Interviewer: The target is a globin domain-containing protein from a Xanthomonadales bacterium.

Target sequence: MDKTAESPALPLSVEQIAQLRTGFKLAVSDLDRFAEHFYGRLFELAPEARALFGGDLGMQRQKFAQTLSTVLAWLEQPAMVAPELRQLGARHVHYGTRPQHYAVVGEALLVTLLQALPPDQQAALRPLWQQVYGWLASQMLIGASSG

Starting minibinder: MSLYEEFEEVRREIAKDLKEYKETIDKKLRKRIIKKLEKQMDIVEELYEEAEEEGDEELKAEAIRAYIDGGLLFFFVILTMAEAEAEEEEEEEQ

The predicted pose of the binder on its target:
């Protein structure tokens, strides 16, 4: 009965999550610029997606930034979040979501969030963002394999 | 029907359309899927606003889950369609 019942903990402290949220607020202070960088990088990694985003996606960039803000706030309670991410991952398998999709989105987000910041803050936040996103993706992929 | 039920129904429609799109690469179906992705995000936004107005913690948790689910779904469906289009183009060139 003594299984590892607890999900792997998010490897960041509350203070480190707060650093990420502060950096995120700076990165999205200009949503048009945020979206230009994010979609630019996304299209470098997945050029075939460019035609699908050819129209006006202004409303979607606001919702995406709000989604990320909500996720980061939610991560302040990581024990409550892990089961939810696993459930979301299981649901997303029905759309053909693959591990590469998480990697593409994660790289585009990482670059976009960091390049909006001064270089010293980029160096400080890169490992934190990599740990948070890596943990988030791992929880969703665990759910996808269990579903 | 509740907003959460509407969200779930639109998601099921997207899944069905996406399966057909992967087989057909039909541009009209692609456009329809993109519109449904936008619609589900509008429903999610409305659900979140409703939960905030009522102050119900269970509704708020549900809205947060839907918000994250729908936001991620948008990108994953788009990437899936783009990969299917790229595979179709490669087969035609060979």
């Amino acid at each position: 009965m003594d299984k590892t019942a607890e999900s792997p903990a998010l490897p960041l402290s509350v203070e480190q999550i707060a650093q990420l949220r502060t950096g995120f607020k700076l990165a999205v202070s200009d949503l048009d610029r945020f979206a230009e960088h994010f979609y630019g990088r996304l299209f470098e990694l997945a050029p075939e997606a460019r035609a699908l985003f050819g129209g006006d996606l202004g409303m979607q960039r606001q919702k995406f930034a709000q989604t990320l803000s909500t996720v980061l706030a939610w991560l302040e309670q990581p024990a409550m979040v892990a089961p939810e991410l696993r459930q979301l991952g299981a649901r997303h398998v029905h759309y053909g979501t693959r591990p590469q999709h998480y990697a593409v989105v994660g790289e585009a987000l990482l670059v976009t969030l960091l390049q909006a910041l001064p270089p010293d803050q980029q160096a400080a936040l890169r490992p934190l963002w990599q740990q948070v996103y890596g943990w988030l993706a791992s929880q969703m992929l665990i759910g996808a394999s269990s579903g | 029907m509740s907003l959460y039920e509407e969200f779930e129904e639109v998601r099921r429609e997207i899944a069905k359309d996406l399966k057909e799109y992967k087989e057909t690469i039909d541009k009209k179906l692609r456009k329809r899927i993109i519109k449904k992705l936008e619609k589900q995000m509008d429903i999610v936004e409305e659900l979140y606003e409703e939960a905030e107005e009522e102050g119900d913690e269970e509704l708020k948790a549900e809205a947060i889950r839907a918000y994250i689910d729908g936001g991620l779904l948008f990108f994953f469906v788009i990437l899936t369609m783009a990969e299917a289009e790229a595979e179709e183009e490669e087969e035609e060139e060979q």

Designer: Every structure and binding outcome here is computed, not measured.

Interviewer: What happens with M41G and D42E, in the binder's second helix?

Designer: The pair is predicted to destabilize the complex. M41 packs against target K63 while D42 forms a salt bridge with it, and the variant has no reliable pose. Glycine removes a packing side chain and tends to weaken helices, though either edit could be responsible.

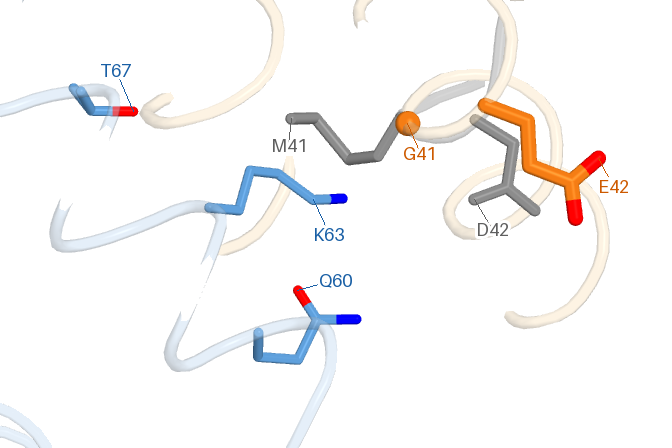
M41G and D42E near target Q60, K63 and T67, with old side chains gray, new ones orange and target residues blue. Only one of the repeated predictions is pictured each time, with dashes for its possible hydrogen bonds; the description keeps to bonds found in a majority of the models.

Interviewer: And E6K with A15L, in the first helix?

Designer: The ranking hardly moves, so the starting design stays. Position 6 has no lasting contact either way. Leucine keeps alanine's packing on target Y95 and reaches H94, without evident benefit.

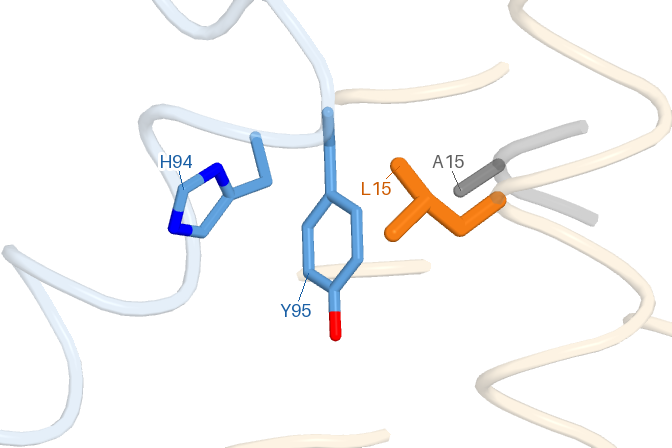
A15L beside target H94 and Y95.

Interviewer: What about F74E and L79D, in the third helix?

Designer: They are expected to reduce affinity sharply. F74 rests on target F53 and Q60, and L79 on H101 and V104. With the acids, no credible pose emerges, probably because burying charge against nonpolar surfaces is costly.

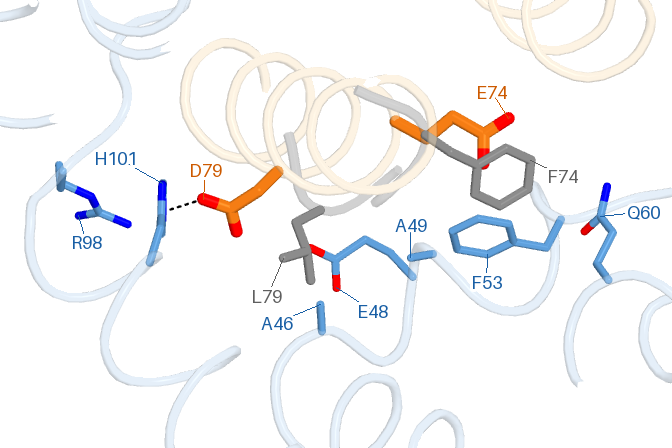
F74E and L79D with target E48, F53, Q60 and H101.

Interviewer: How do I68L and D69E fare?

Designer: The calculation is indifferent, and neither is kept. Leucine holds target W74 and L88, trading T70 and V71 for L85. Glutamate retains the salt bridge to target R91 but loses the hydrogen bond to H92. Preserving the chemistry seems sufficient here.

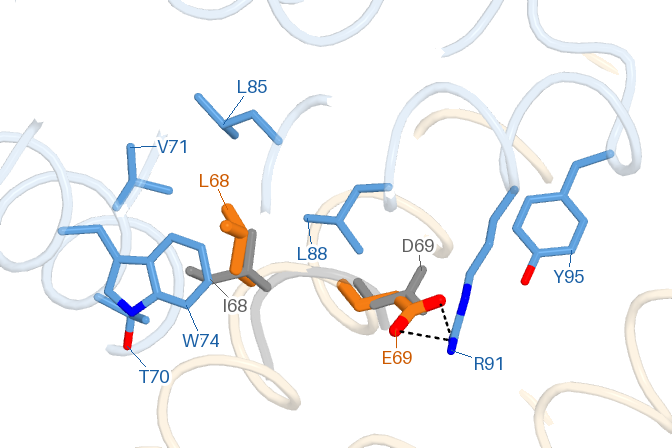
I68L and D69E near target W74, L85, L88 and R91.

Interviewer: And G71D with L72K?

Designer: That ranks lower. G71 grazes target T67 and L72 packs on M140, whereas the variant cannot be placed confidently. Charged side chains may fit poorly in this close, partly nonpolar space.

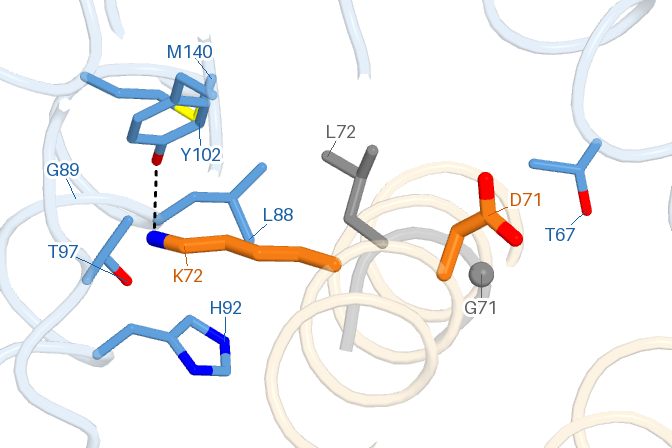
G71D and L72K near target T67, H92 and M140.

Interviewer: What do F76M and T80I do?

Designer: They are expected to enhance affinity, and this becomes the running best. Flexible methionine keeps target T97, H101 and Y102, exchanging H92 for V105. Isoleucine gives up threonine's hydrogen bond to the target Y95 backbone and packs on Y95, G96 and H101. Better nonpolar fit may explain the gain, but neither edit is tested alone.

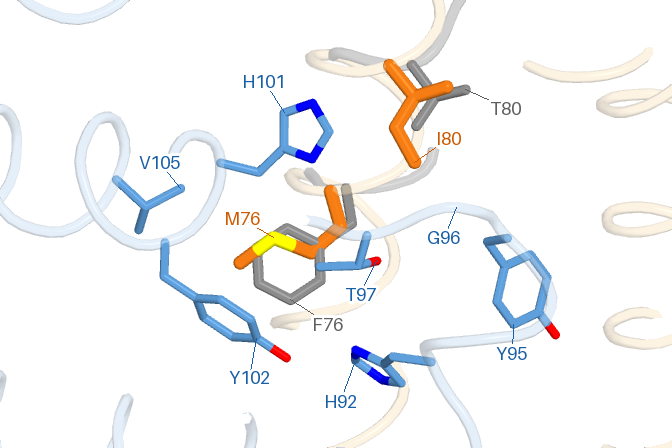
F76M and T80I among target Y95, G96, H101, Y102 and V105.

Interviewer: Suppose M76F restores phenylalanine, alongside L79I?

Designer: The calculation disfavors that. F76 regains target H92, and I79 adds L42 to leucine's contacts. However, binder I80 loses target Y95, and binder E45 loses its salt bridge with K63. The stiffer side chains may shift the fit.

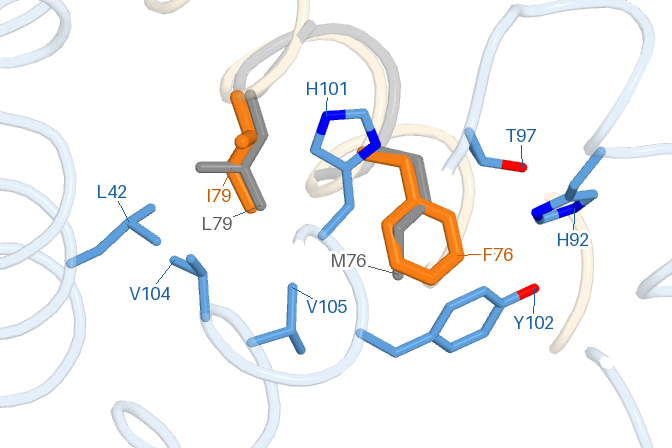
M76F and L79I near target L42, H92, H101 and V104.

Interviewer: What about I64S alone?

Designer: It ranks higher and is carried forward. Isoleucine packs on target T70, while serine only brushes T70 and W74. Binder R65 now lies against W74, so the smaller residue may make room for its neighbor.

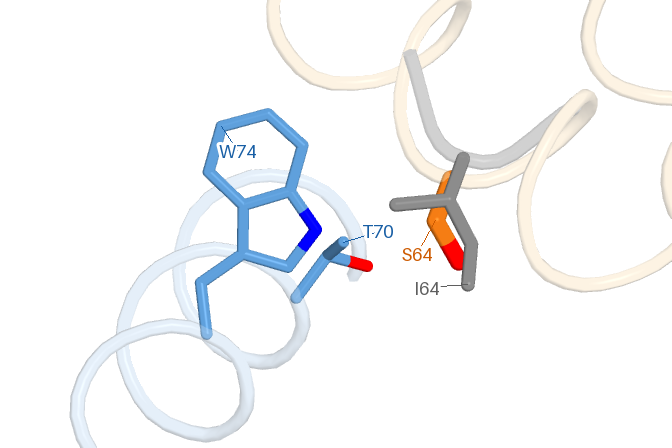
I64S beside target T70 and W74.

Interviewer: And D69Q with L79N?

Designer: These are predicted to destabilize the complex severely, leaving no trustworthy pose. Glutamine lacks the charge that pairs D69 with target R91, and asparagine puts a polar group where leucine meets target H101 and V104. Either could be costly.

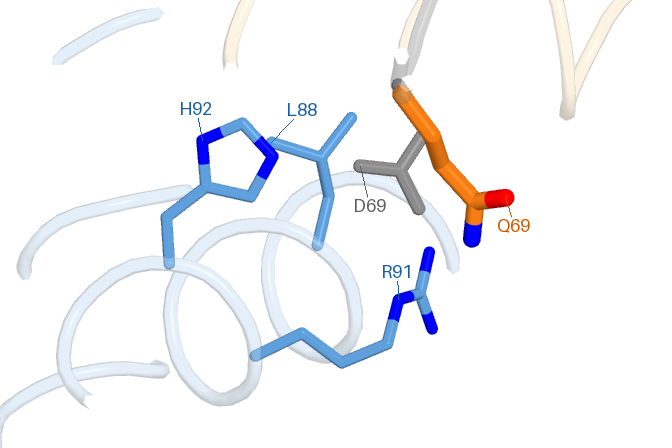
D69Q, with the variant overlaid on the earlier design's pose, near target L88, R91 and H92.

Interviewer: How about R12D and E38D?

Designer: The calculation favors them, and both join the running best. Position 12 has no stable target contact before or after, and position 38 merely shifts from skimming target D56 to skimming G58. Binder E85 gains packing on target L52, but other contacts disappear, so the gain has no clear explanation.

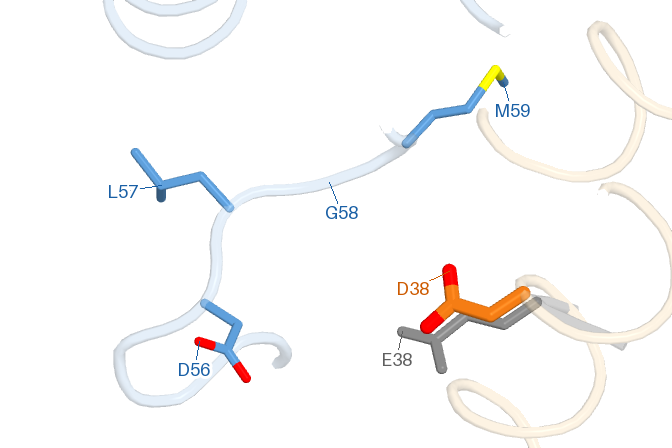
E38D near target D56, G58 and M59.

Interviewer: What comes of S64D and L72M?

Designer: A large drop in affinity is expected, with no dependable pose. S64 sits lightly by target T70 and W74, and L72 now packs on H92 and Y102. The new charge could be unwelcome, or position 72 may need leucine's shape.

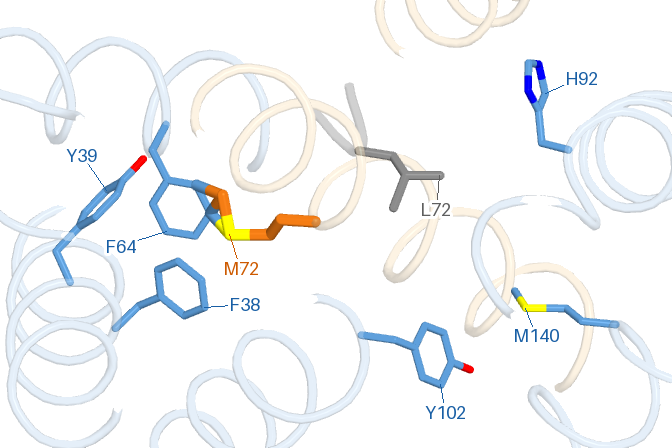
L72M near target F64, H92, Y102 and M140.

Interviewer: And A82G?

Designer: It ranks about level and is not adopted. Alanine packs on target E48 and A49, while glycine only grazes them and L52. That methyl group appears to contribute little.

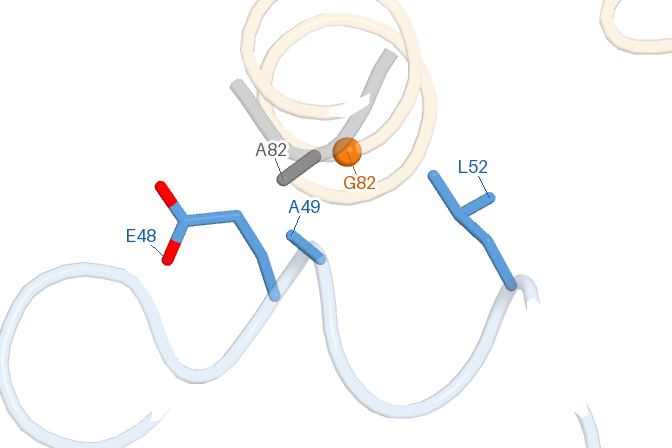
A82G beside target E48, A49 and L52.

Interviewer: What about Y48K with G70H?

Designer: This ranks far lower. Lysine largely gives up tyrosine's packing on target Q66, and histidine just reaches Q60, where glycine had no steady contact. Binder D42 also loses its salt bridge to target K63. Lost packing or added bulk could be responsible.

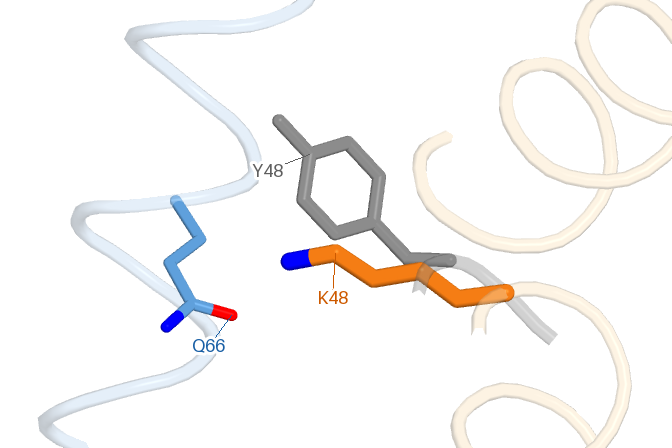
Y48K beside target Q66.

Interviewer: How does I80Y do?

Designer: It is strongly disfavored. Isoleucine packs on target Y95 and G96, but tyrosine keeps only G96, and binder L72 loses target H92. The ring is probably too large to sit where isoleucine does.

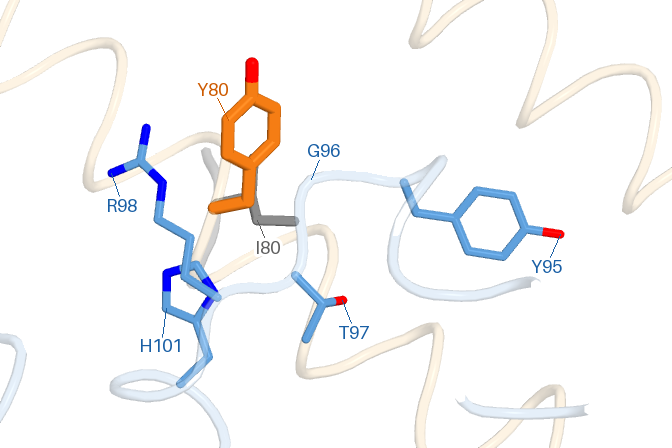
I80Y near target Y95, G96 and H101.

Interviewer: And the charge reversal R65E?

Designer: Predicted affinity falls steeply. Arginine packs on target W74 and forms a salt bridge with E84. Glutamate keeps W74 but places like charges together at E84, and a new salt bridge to target R91 apparently cannot compensate.

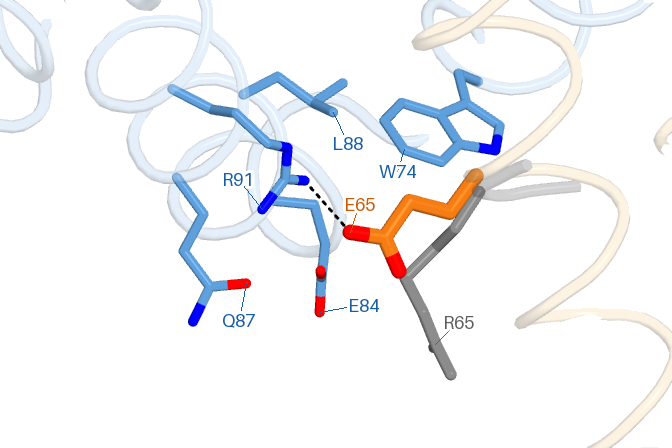
R65E among target W74, E84 and R91.

Interviewer: What happens with L18H and I68F?

Designer: The pair ranks lower. Histidine packs on target Y95, which leucine only grazes. Phenylalanine keeps target V71 and W74, drops T70, and reaches T67, L85, L88 and M140. Yet binder L79 loses target H101 and binder E45 its salt bridge, so the ring may unsettle the wider interface.

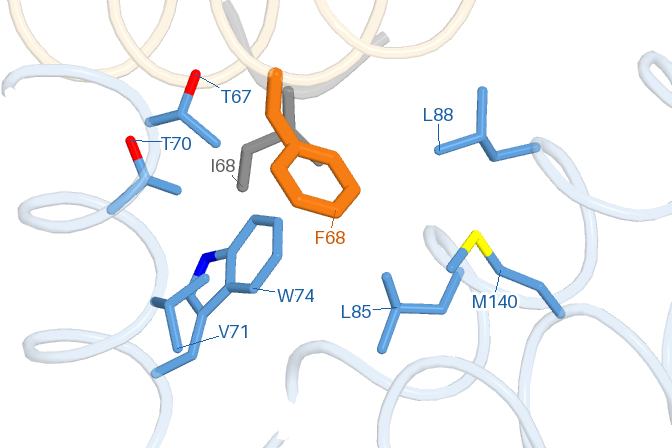
I68F among target V71, W74, L88 and M140.

Interviewer: And L18H with L73V?

Designer: That is predicted to destabilize the complex greatly. Histidine again packs on target Y95, and valine keeps leucine's contacts with H92 and Y95. Binder L72 loses target H92, and binder E45 loses K63. Valine is shorter and less suited to helices, but L18H is never tested alone, so the cause remains uncertain.

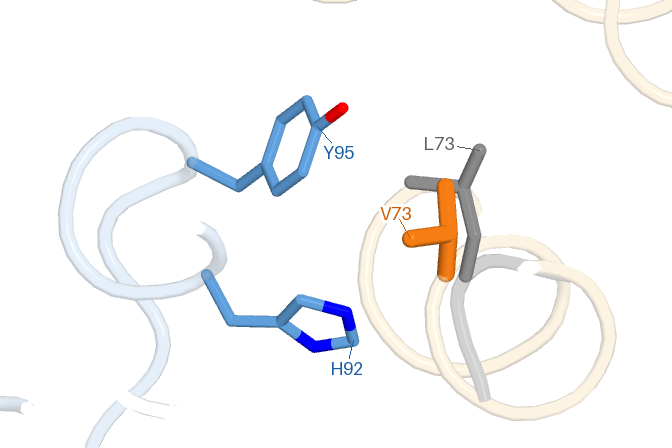
L73V beside target H92 and Y95.

Interviewer: Which design is best overall?

Designer: The one carrying R12D, E38D, I64S, F76M and T80I. It ranks far above the start, with a confidently predicted interface.

Final sequence: MSLYEEFEEVRDEIAKDLKEYKETIDKKLRKRIIKKLDKQMDIVEELYEEAEEEGDEELKAEASRAYIDGGLLFFMVILIMAEAEAEEEEEEEQ

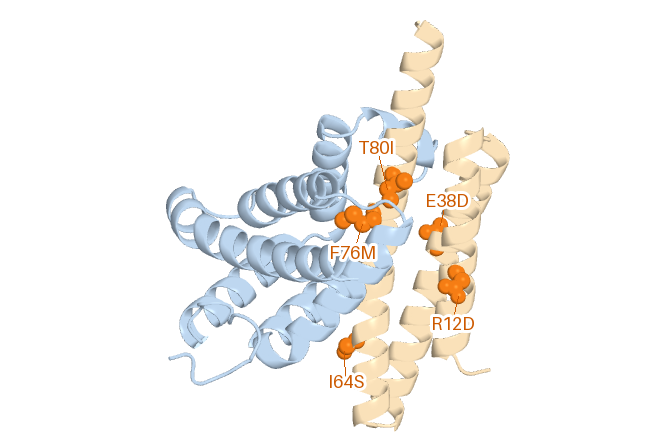
The final complex, with the target pale blue, the binder pale orange and side chains that differ from the start as orange spheres.

Interviewer: What does this target want from a binder?

Designer: The predictions favor a largely nonpolar face on the binder's third helix. I68 meets target V71 and W74, while L72 and L73 meet H92. F74, I78 and the unedited F75 cover the region around target F38, F53 and M59. M76 and L79 pack around target H101, and I80 against Y95.

Around that face, the favored design pairs charges: binder R65 with target E84, an acid at 69 with target R91, E83 with target R98, and D42 and E45 with target K63. Small, neutral serine is preferred at 64.

Single edits argue against tyrosine at 80 and an acid at 65. Paired edits suggest, less firmly, avoiding charged or polar residues at 72, 74 and 79, added bulk at 68, 70 and 71, and replacement of M41, Y48 or L73. Extra contacts alone do not earn a higher ranking: the calculation seems to favor side chains that fit without displacing their neighbors.